Engineer: What is the target?

Analyst: It is ribosomal protein L14E/L6E/L27E from Thermoactinomycetaceae, possibly just one domain. The site combines strand residues, the end of a helix and loops bearing arginines.

Engineer: The target sequence is: MDVTVADNRPKLGQIVRVLRGREAGAYAIVIGFEEPHFVWLADGDQRKVDRPKKKNVKHIQPTHVVNEEIARVLKDVGRVPNAMLRYALNQYLLQHQSGEQKGE

The starting binder, a nanobody, is: EVQLVESGGGLVQTGDSLRLSCAASGSDTSNKIMAWFRQAPGKQRELVARVIFAGNTMYADFAKVRFTISRDTAKQTVYLQMSSLRPEDTAVYYCAVFIDDDIYWGQGTQVTVSS

Computed backbone of the complex, before any changes:
């Protein structure tokens, strides 16, 4: 019986922090998967939806925020507008940057 | 301007397989998101599947098991392999490409599945 814990998988529409590479420290949104170890990320600005970046899940830190509207649009339409990604990330950053020193 | 031409539709029987093709021209689509949608009479157009430039795919729930989207970026062509077809799959199937927050559609190809 396999005892591997797998509950920490990123979700569609989840906001994540990139830990490695040129984009280290930036936030992005999960817009796709490459099972079992990779996600596709976009931010609507540097990484637009038509040119997302593939990242190993070990090189990202998921936040607790999953944007359900983005998830629904990705499922229903197959693509989310860049403006929707930018709005979601801006709202997240406003909420978490106002707290300063809170590493959530 | 980008143009999309679907082909491969037709009349088939329940249980048959069918492969749709969509050739893109007039613009480079190799790094764009491409998709198949379908529209049955009296219903809204709905996503079937989409593929990004690197081959990652996403499917509507009804399509996950029976349909496969793929692309040949050198030919600027996207395919939809459909198997185990049912009468409820009867629809006009549309190819789409997403460019700069806009969506561009082909003319559509009719798929009719008889019992």
């Amino acid at each position: 019986m396999d005892v591997t814990v797998a509950d920490n998988r990123p979700k569609l529409g989840q906001i994540v922090r990139v830990l490695r590479g040129r984009e280290a420290g930036a936030y992005a949104i999960v817009i796709g998967f490459e099972e079992p170890h990779f996600v596709w990320l976009a931010d609507g600005d540097q990484r637009k939806v038509d040119r997302p970046k593939k990242k190993n899940v070990k090189h990202i830190q998921p936040t607790h925020v999953v944007n359900e509207e983005i998830a629904r649009v990705l499922k229903d339409v197959g693509r989310v507008p860049n403006a929707m990604l930018r709005y979601a990330l801006n709202q997240y950053l406003l909420q978490h940057q106002s707290g300063e020193q809170k590493g959530e | 301007e980008v143009q999309l031409v679907e082909s491969g539709g037709g009349l088939v029987q329940t249980g048959d397989s069918l492969r749709l093709s969509c050739a893109a021209s007039g613009s480079d689509t190799s790094n764009k998101i491409m998709a198949w949608f379908r529209q049955a009479p009296g219903k809204q157009r709905e996503l079937v599947a989409r593929v990004i430039f690197a081959g990652n795919t996403m499917y509507a729930d009804f399509a996950k098991v029976r349909f496969t989207i793929s692309r040949d970026t050198a030919k600027q062509t996207v395919y939809l392999q459909m198997s185990s077809l049912r009468p409820e799959d009867t629809a006009v199937y549309y190819c789409a490409v997403f460019i700069d927050d806009d969506i561009y559609w082909g003319q559509g190809t009719q798929v009719t599945v008889s019992s």

How do we compare mutants?

Analyst: Each is judged against the reference, the best design so far. All structures and effects come from computed predictions, with nothing measured. Numbering is sequential along each chain, without an antibody scheme.

Engineer: What's the likely effect of R50->S with F53->H, both in CDR2?

Analyst: Likely a loss in binding. The binder's R50 hydrogen-bonds to the backbone of target G78, and its F53 rests against target R51. The mutant has no dependable placement, and either mutation could be responsible.

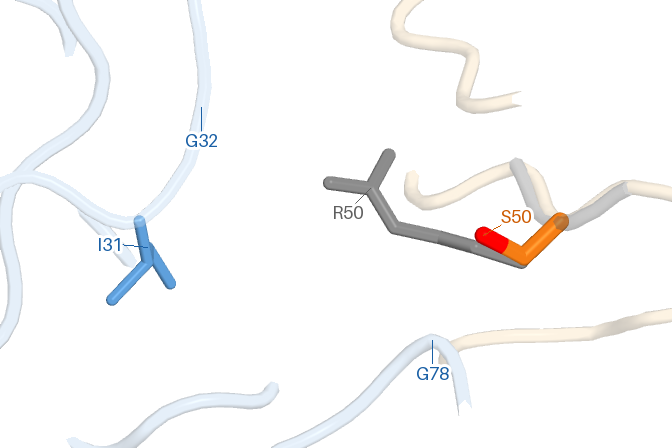
R50->S overlaid on the reference pose near target I31, G32 and G78, with the old side chain gray, the new orange and the target blue. Only one of the repeated predictions is pictured each time, with dashes for its possible hydrogen bonds; the discussion ignores those that don't recur across predictions.

Engineer: Before I order D101->N, does it hurt binding?

Analyst: Yes, predicted binding suffers. D101 in CDR3 forms a salt bridge with target R79. Asparagine keeps the size but drops the charge, which may be why the docking becomes uncertain.

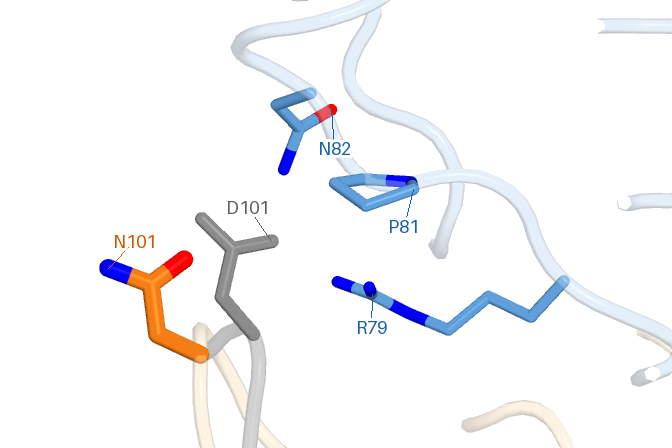
D101->N overlaid on the reference pose near target R79, P81 and N82.

Engineer: Would a mutant with N31->E and T57->S lose grip?

Analyst: No, its predicted grip tightens, and it becomes the reference. In CDR1, N31 only grazes target D50, whereas E31 forms a salt bridge with target R51. The binder's I33 loses contact with D50, and CDR2 position 57 makes no lasting contact either way. The new charge pair is a plausible cause, though neither mutation appears alone.

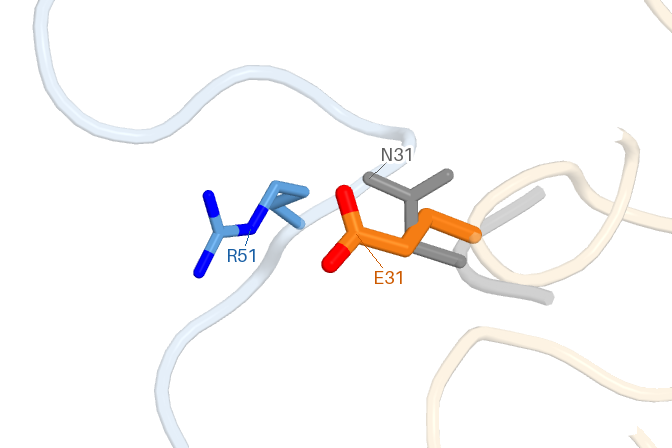
N31->E beside target R51.

Engineer: What should I expect from F98->N?

Analyst: Likely a large loss in binding. In CDR3, F98 lies against target V77 and R79. A small amide presumably cannot replace that broad nonpolar surface, and no clear pose emerges.

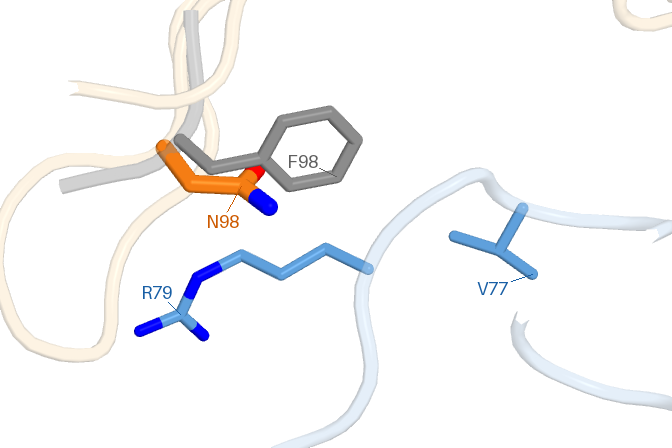
F98->N overlaid on the reference pose near target V77 and R79.

Engineer: Does M58->L with F98->T hurt binding?

Analyst: Yes, predicted binding suffers badly, and the placement is unreliable. M58 in CDR2 touches target L12, while threonine removes the ring from target V77 and R79. Losing the ring might suffice, so M58->L cannot be judged separately.

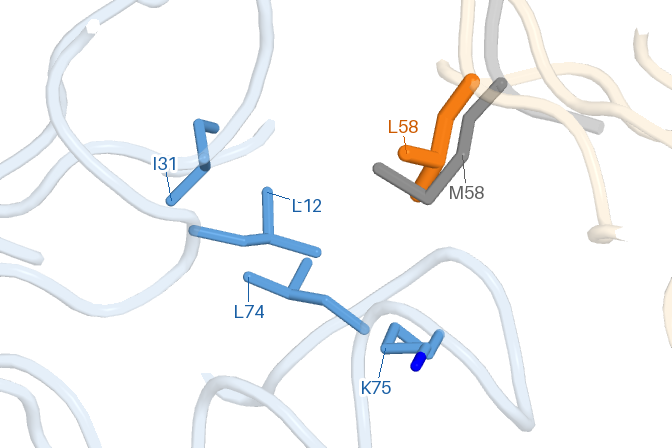
M58->L near target L12, I31, L74 and K75.

Engineer: Would D101->Q loosen the grip?

Analyst: Yes, sharply, in the prediction. Glutamine can hydrogen-bond but has no charge to pair with target R79, and the binder finds no settled position.

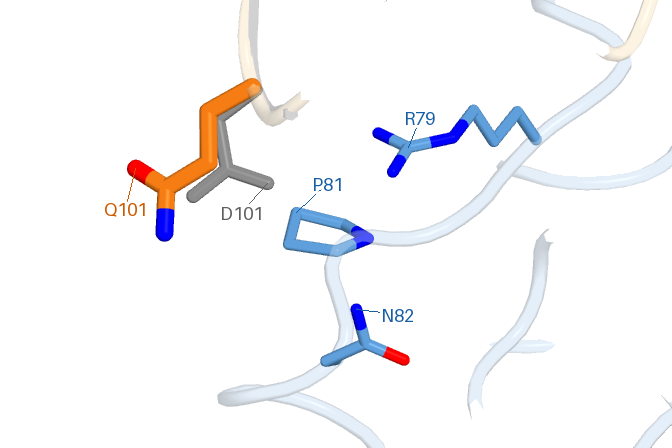
D101->Q near target R79, P81 and N82.

Engineer: What's the likely effect of D101->W?

Analyst: Likely a large loss in binding. Tryptophan can stack against arginine, but with no convincing pose here, it seems a poor substitute for the salt bridge to target R79.

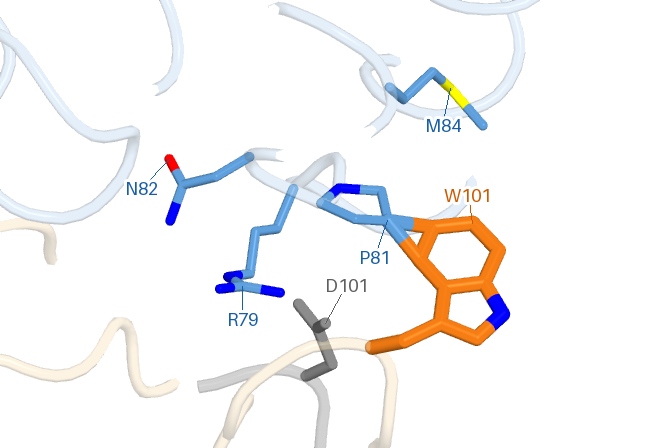
D101->W near target R79, P81, N82 and M84.

Engineer: Before N56->F goes on the order sheet, does it hurt binding?

Analyst: Yes, predicted binding falls steeply. N56 in CDR2 hydrogen-bonds to the backbone of target F33 and leans on target W40. Phenylalanine cannot make that bond and may crowd the strands; its docking is unresolved.

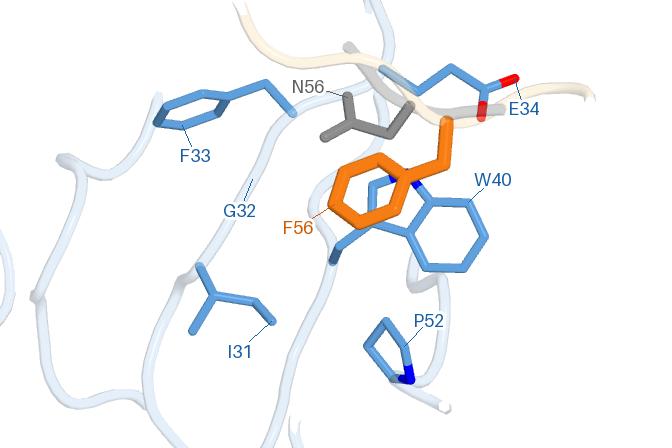
N56->F near target F33, E34 and W40.

Engineer: If D101->G were made, would it lose grip?

Analyst: Yes, its modelled grip loosens greatly, with no reliable pose. Small, similar and bulky neutral replacements all fare worse, suggesting that target R79 needs the negative charge.

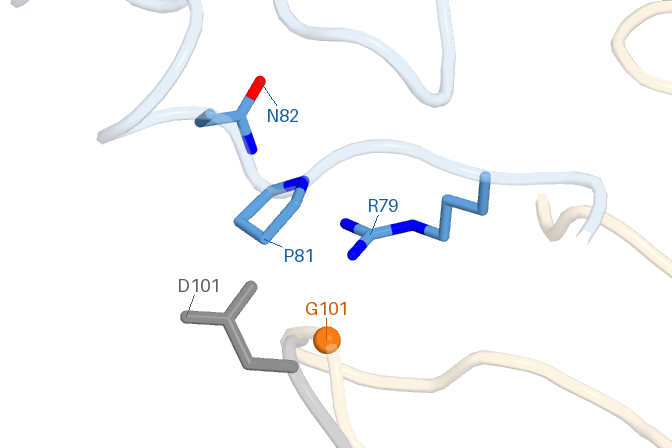
D101->G overlaid on the reference pose near target R79, P81 and N82.

Engineer: What is F98->M likely to do?

Analyst: Likely a large loss in binding, with the placement in doubt. Methionine is hydrophobic but flexible, and may lack the flat face that suits target V77 and R79.

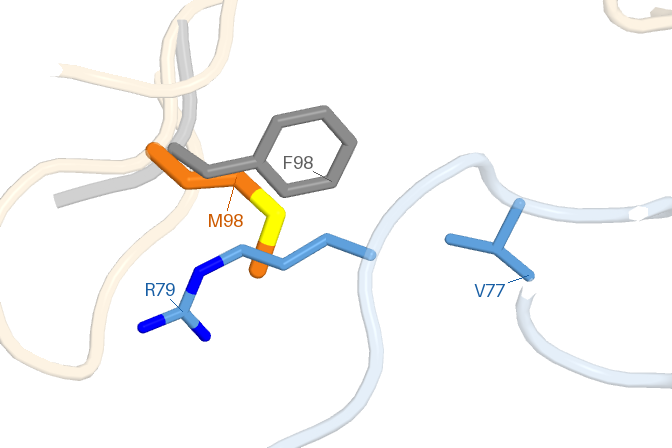
F98->M overlaid on the reference pose near target V77 and R79.

Engineer: Is F98->P harmful to binding?

Analyst: Yes, severely, by prediction, and the binder cannot be placed with confidence. Proline takes the aromatic ring away from target V77 and R79 and may also distort CDR3.

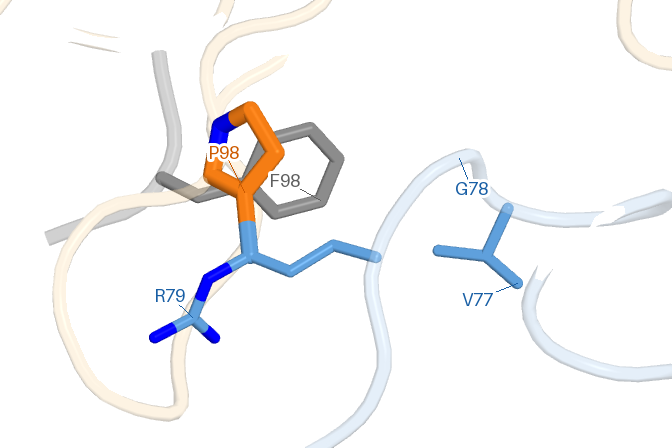
F98->P near target V77, G78 and R79.

Engineer: Would I52->Y lose grip on the target?

Analyst: Yes, its predicted grip loosens a great deal. I52 in CDR2 sits against target W40. Tyrosine may be too bulky there, though the uncertain pose cannot confirm a clash.

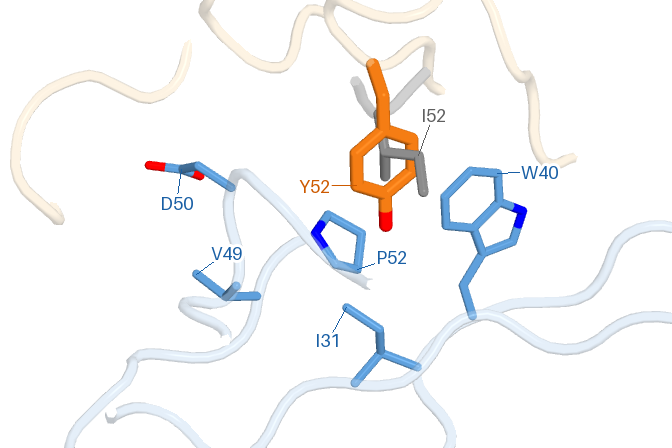
I52->Y near target W40, V49 and P52.

Engineer: What's the likely effect of N56->G?

Analyst: Likely a gain in binding, so it becomes the reference. The hydrogen bond to target F33 disappears, and G56 only brushes target W40. Those contacts don't explain the gain; perhaps glycine relieves crowding or eases the loop's turn.

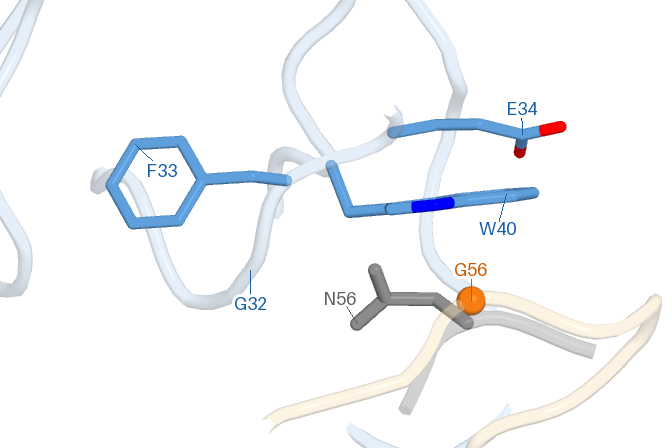
N56->G near target F33, E34 and W40.

Engineer: Before I order E31->G with G56->F, do they hurt binding?

Analyst: Yes, predicted binding suffers heavily, and no firm pose remains. The mutant removes the salt bridge partner of target R51 and puts bulk by target W40. Phenylalanine at 56 already fares badly alone, so the cost of E31->G is unclear.

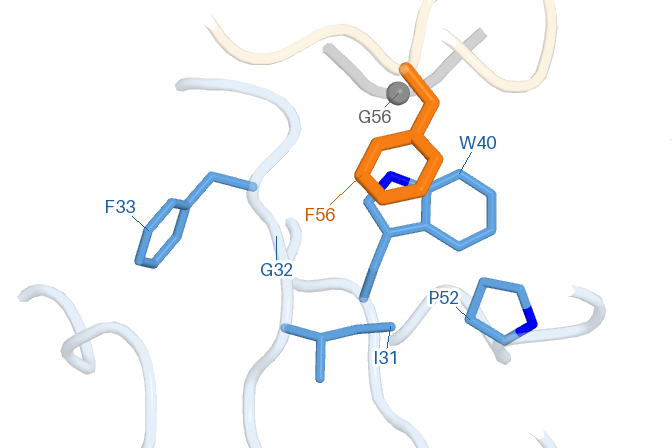
G56->F near target F33, W40 and P52.

Engineer: Would D100->G weaken the grip?

Analyst: Yes, greatly, as modelled. This CDR3 position keeps its backbone hydrogen bond to target R79, and framework L47 gains contact with target G78, but the neighbouring D101 loses its salt bridge to R79. D100 may help hold the loop in shape for that pairing.

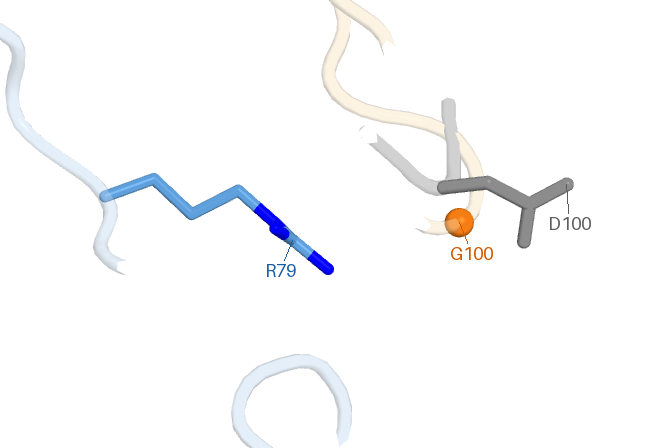
D100->G beside target R79.

Engineer: What should I expect from I52->N?

Analyst: Likely a large gain in binding, making it the reference. I52 presses on target W40 and P52, while N52 only skims them. The binder's F53 now meets target P52, and D101 meets target P81. Dropping the branched hydrophobic side chain may let the binder seat better.

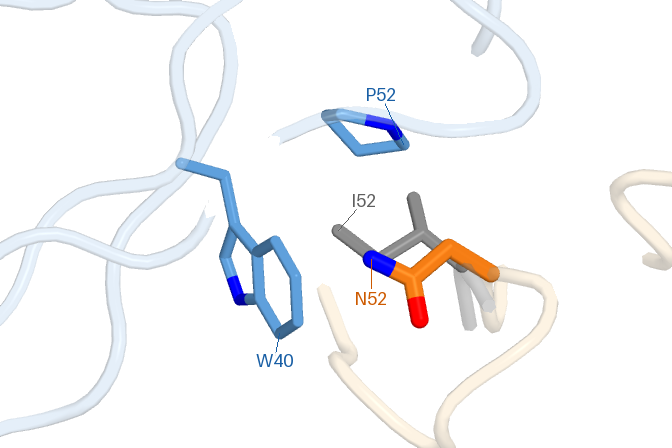
I52->N near target W40 and P52.

Engineer: Does F98->L hurt binding?

Analyst: Yes, predicted binding drops sharply, leaving the docking undetermined. Even hydrophobic leucine falls short, suggesting that target V77 and R79 favor the ring's shape.

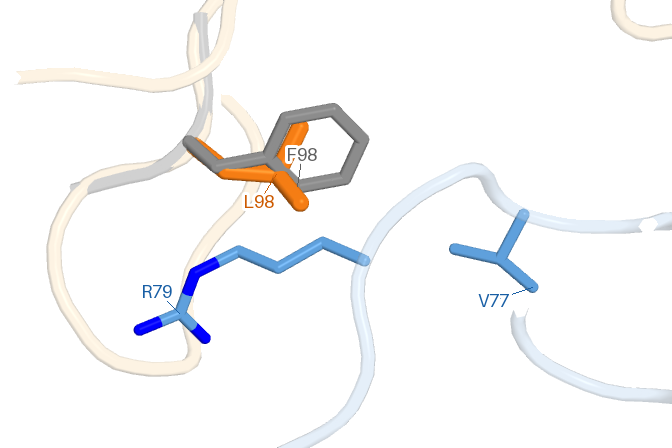
F98->L overlaid on the reference pose near target V77 and R79.

Engineer: If R50->G with F53->L were made, would it lose grip?

Analyst: Yes, its expected grip loosens drastically. The binder's R50 now hydrogen-bonds to the backbones of target I31 and G78, and F53 covers target R51 and P52. Glycine cannot make those side-chain bonds and leucine lacks the ring, but the mutant has no trustworthy pose and the blame cannot be divided.

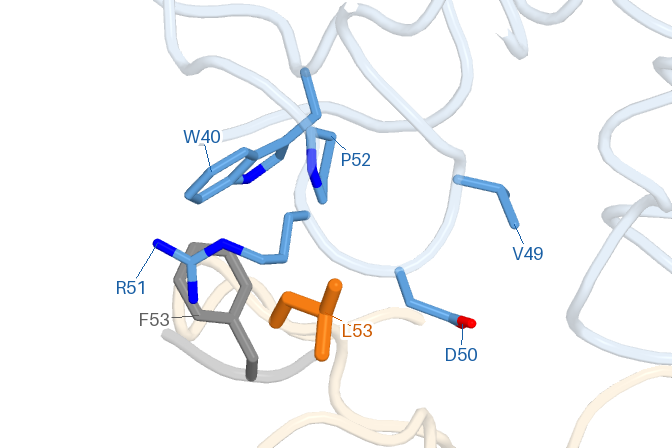
F53->L overlaid on the reference pose near target W40, R51 and P52.

Engineer: Which design comes out best?

Analyst: The one carrying N31->E, T57->S, N56->G and I52->N. Its predicted binding is far better than the start's, with a confidently modelled interface. Its sequence is: EVQLVESGGGLVQTGDSLRLSCAASGSDTSEKIMAWFRQAPGKQRELVARVNFAGGSMYADFAKVRFTISRDTAKQTVYLQMSSLRPEDTAVYYCAVFIDDDIYWGQGTQVTVSS

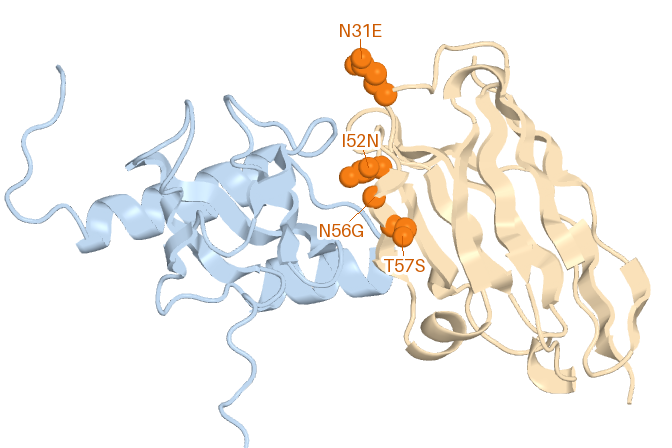
The final complex, with the target pale blue, the binder pale orange and side chains that differ from the start as orange spheres.

Engineer: So what does this target want from a binder?

Analyst: The predictions favor acidic partners for its arginines: D101 for target R79, supported by D100, and probably E31 for target R51. They also favor the ring of F98 over target V77 and R79.

The best model has binder R50 bonding to the target backbone and F53 against target R51 and P52, though these two only ever change together. Hydrophobic side chains complete the interface, with binder I33 on target R79, F37 and L47 around target V77, and M58 on target L12 and L74.

Near target W40, the predictions favor modest residues, asparagine at binder position 52 and glycine at 56. They argue against aromatic bulk at either spot, a neutral residue at 101, glycine at 100 and giving up the ring at 98.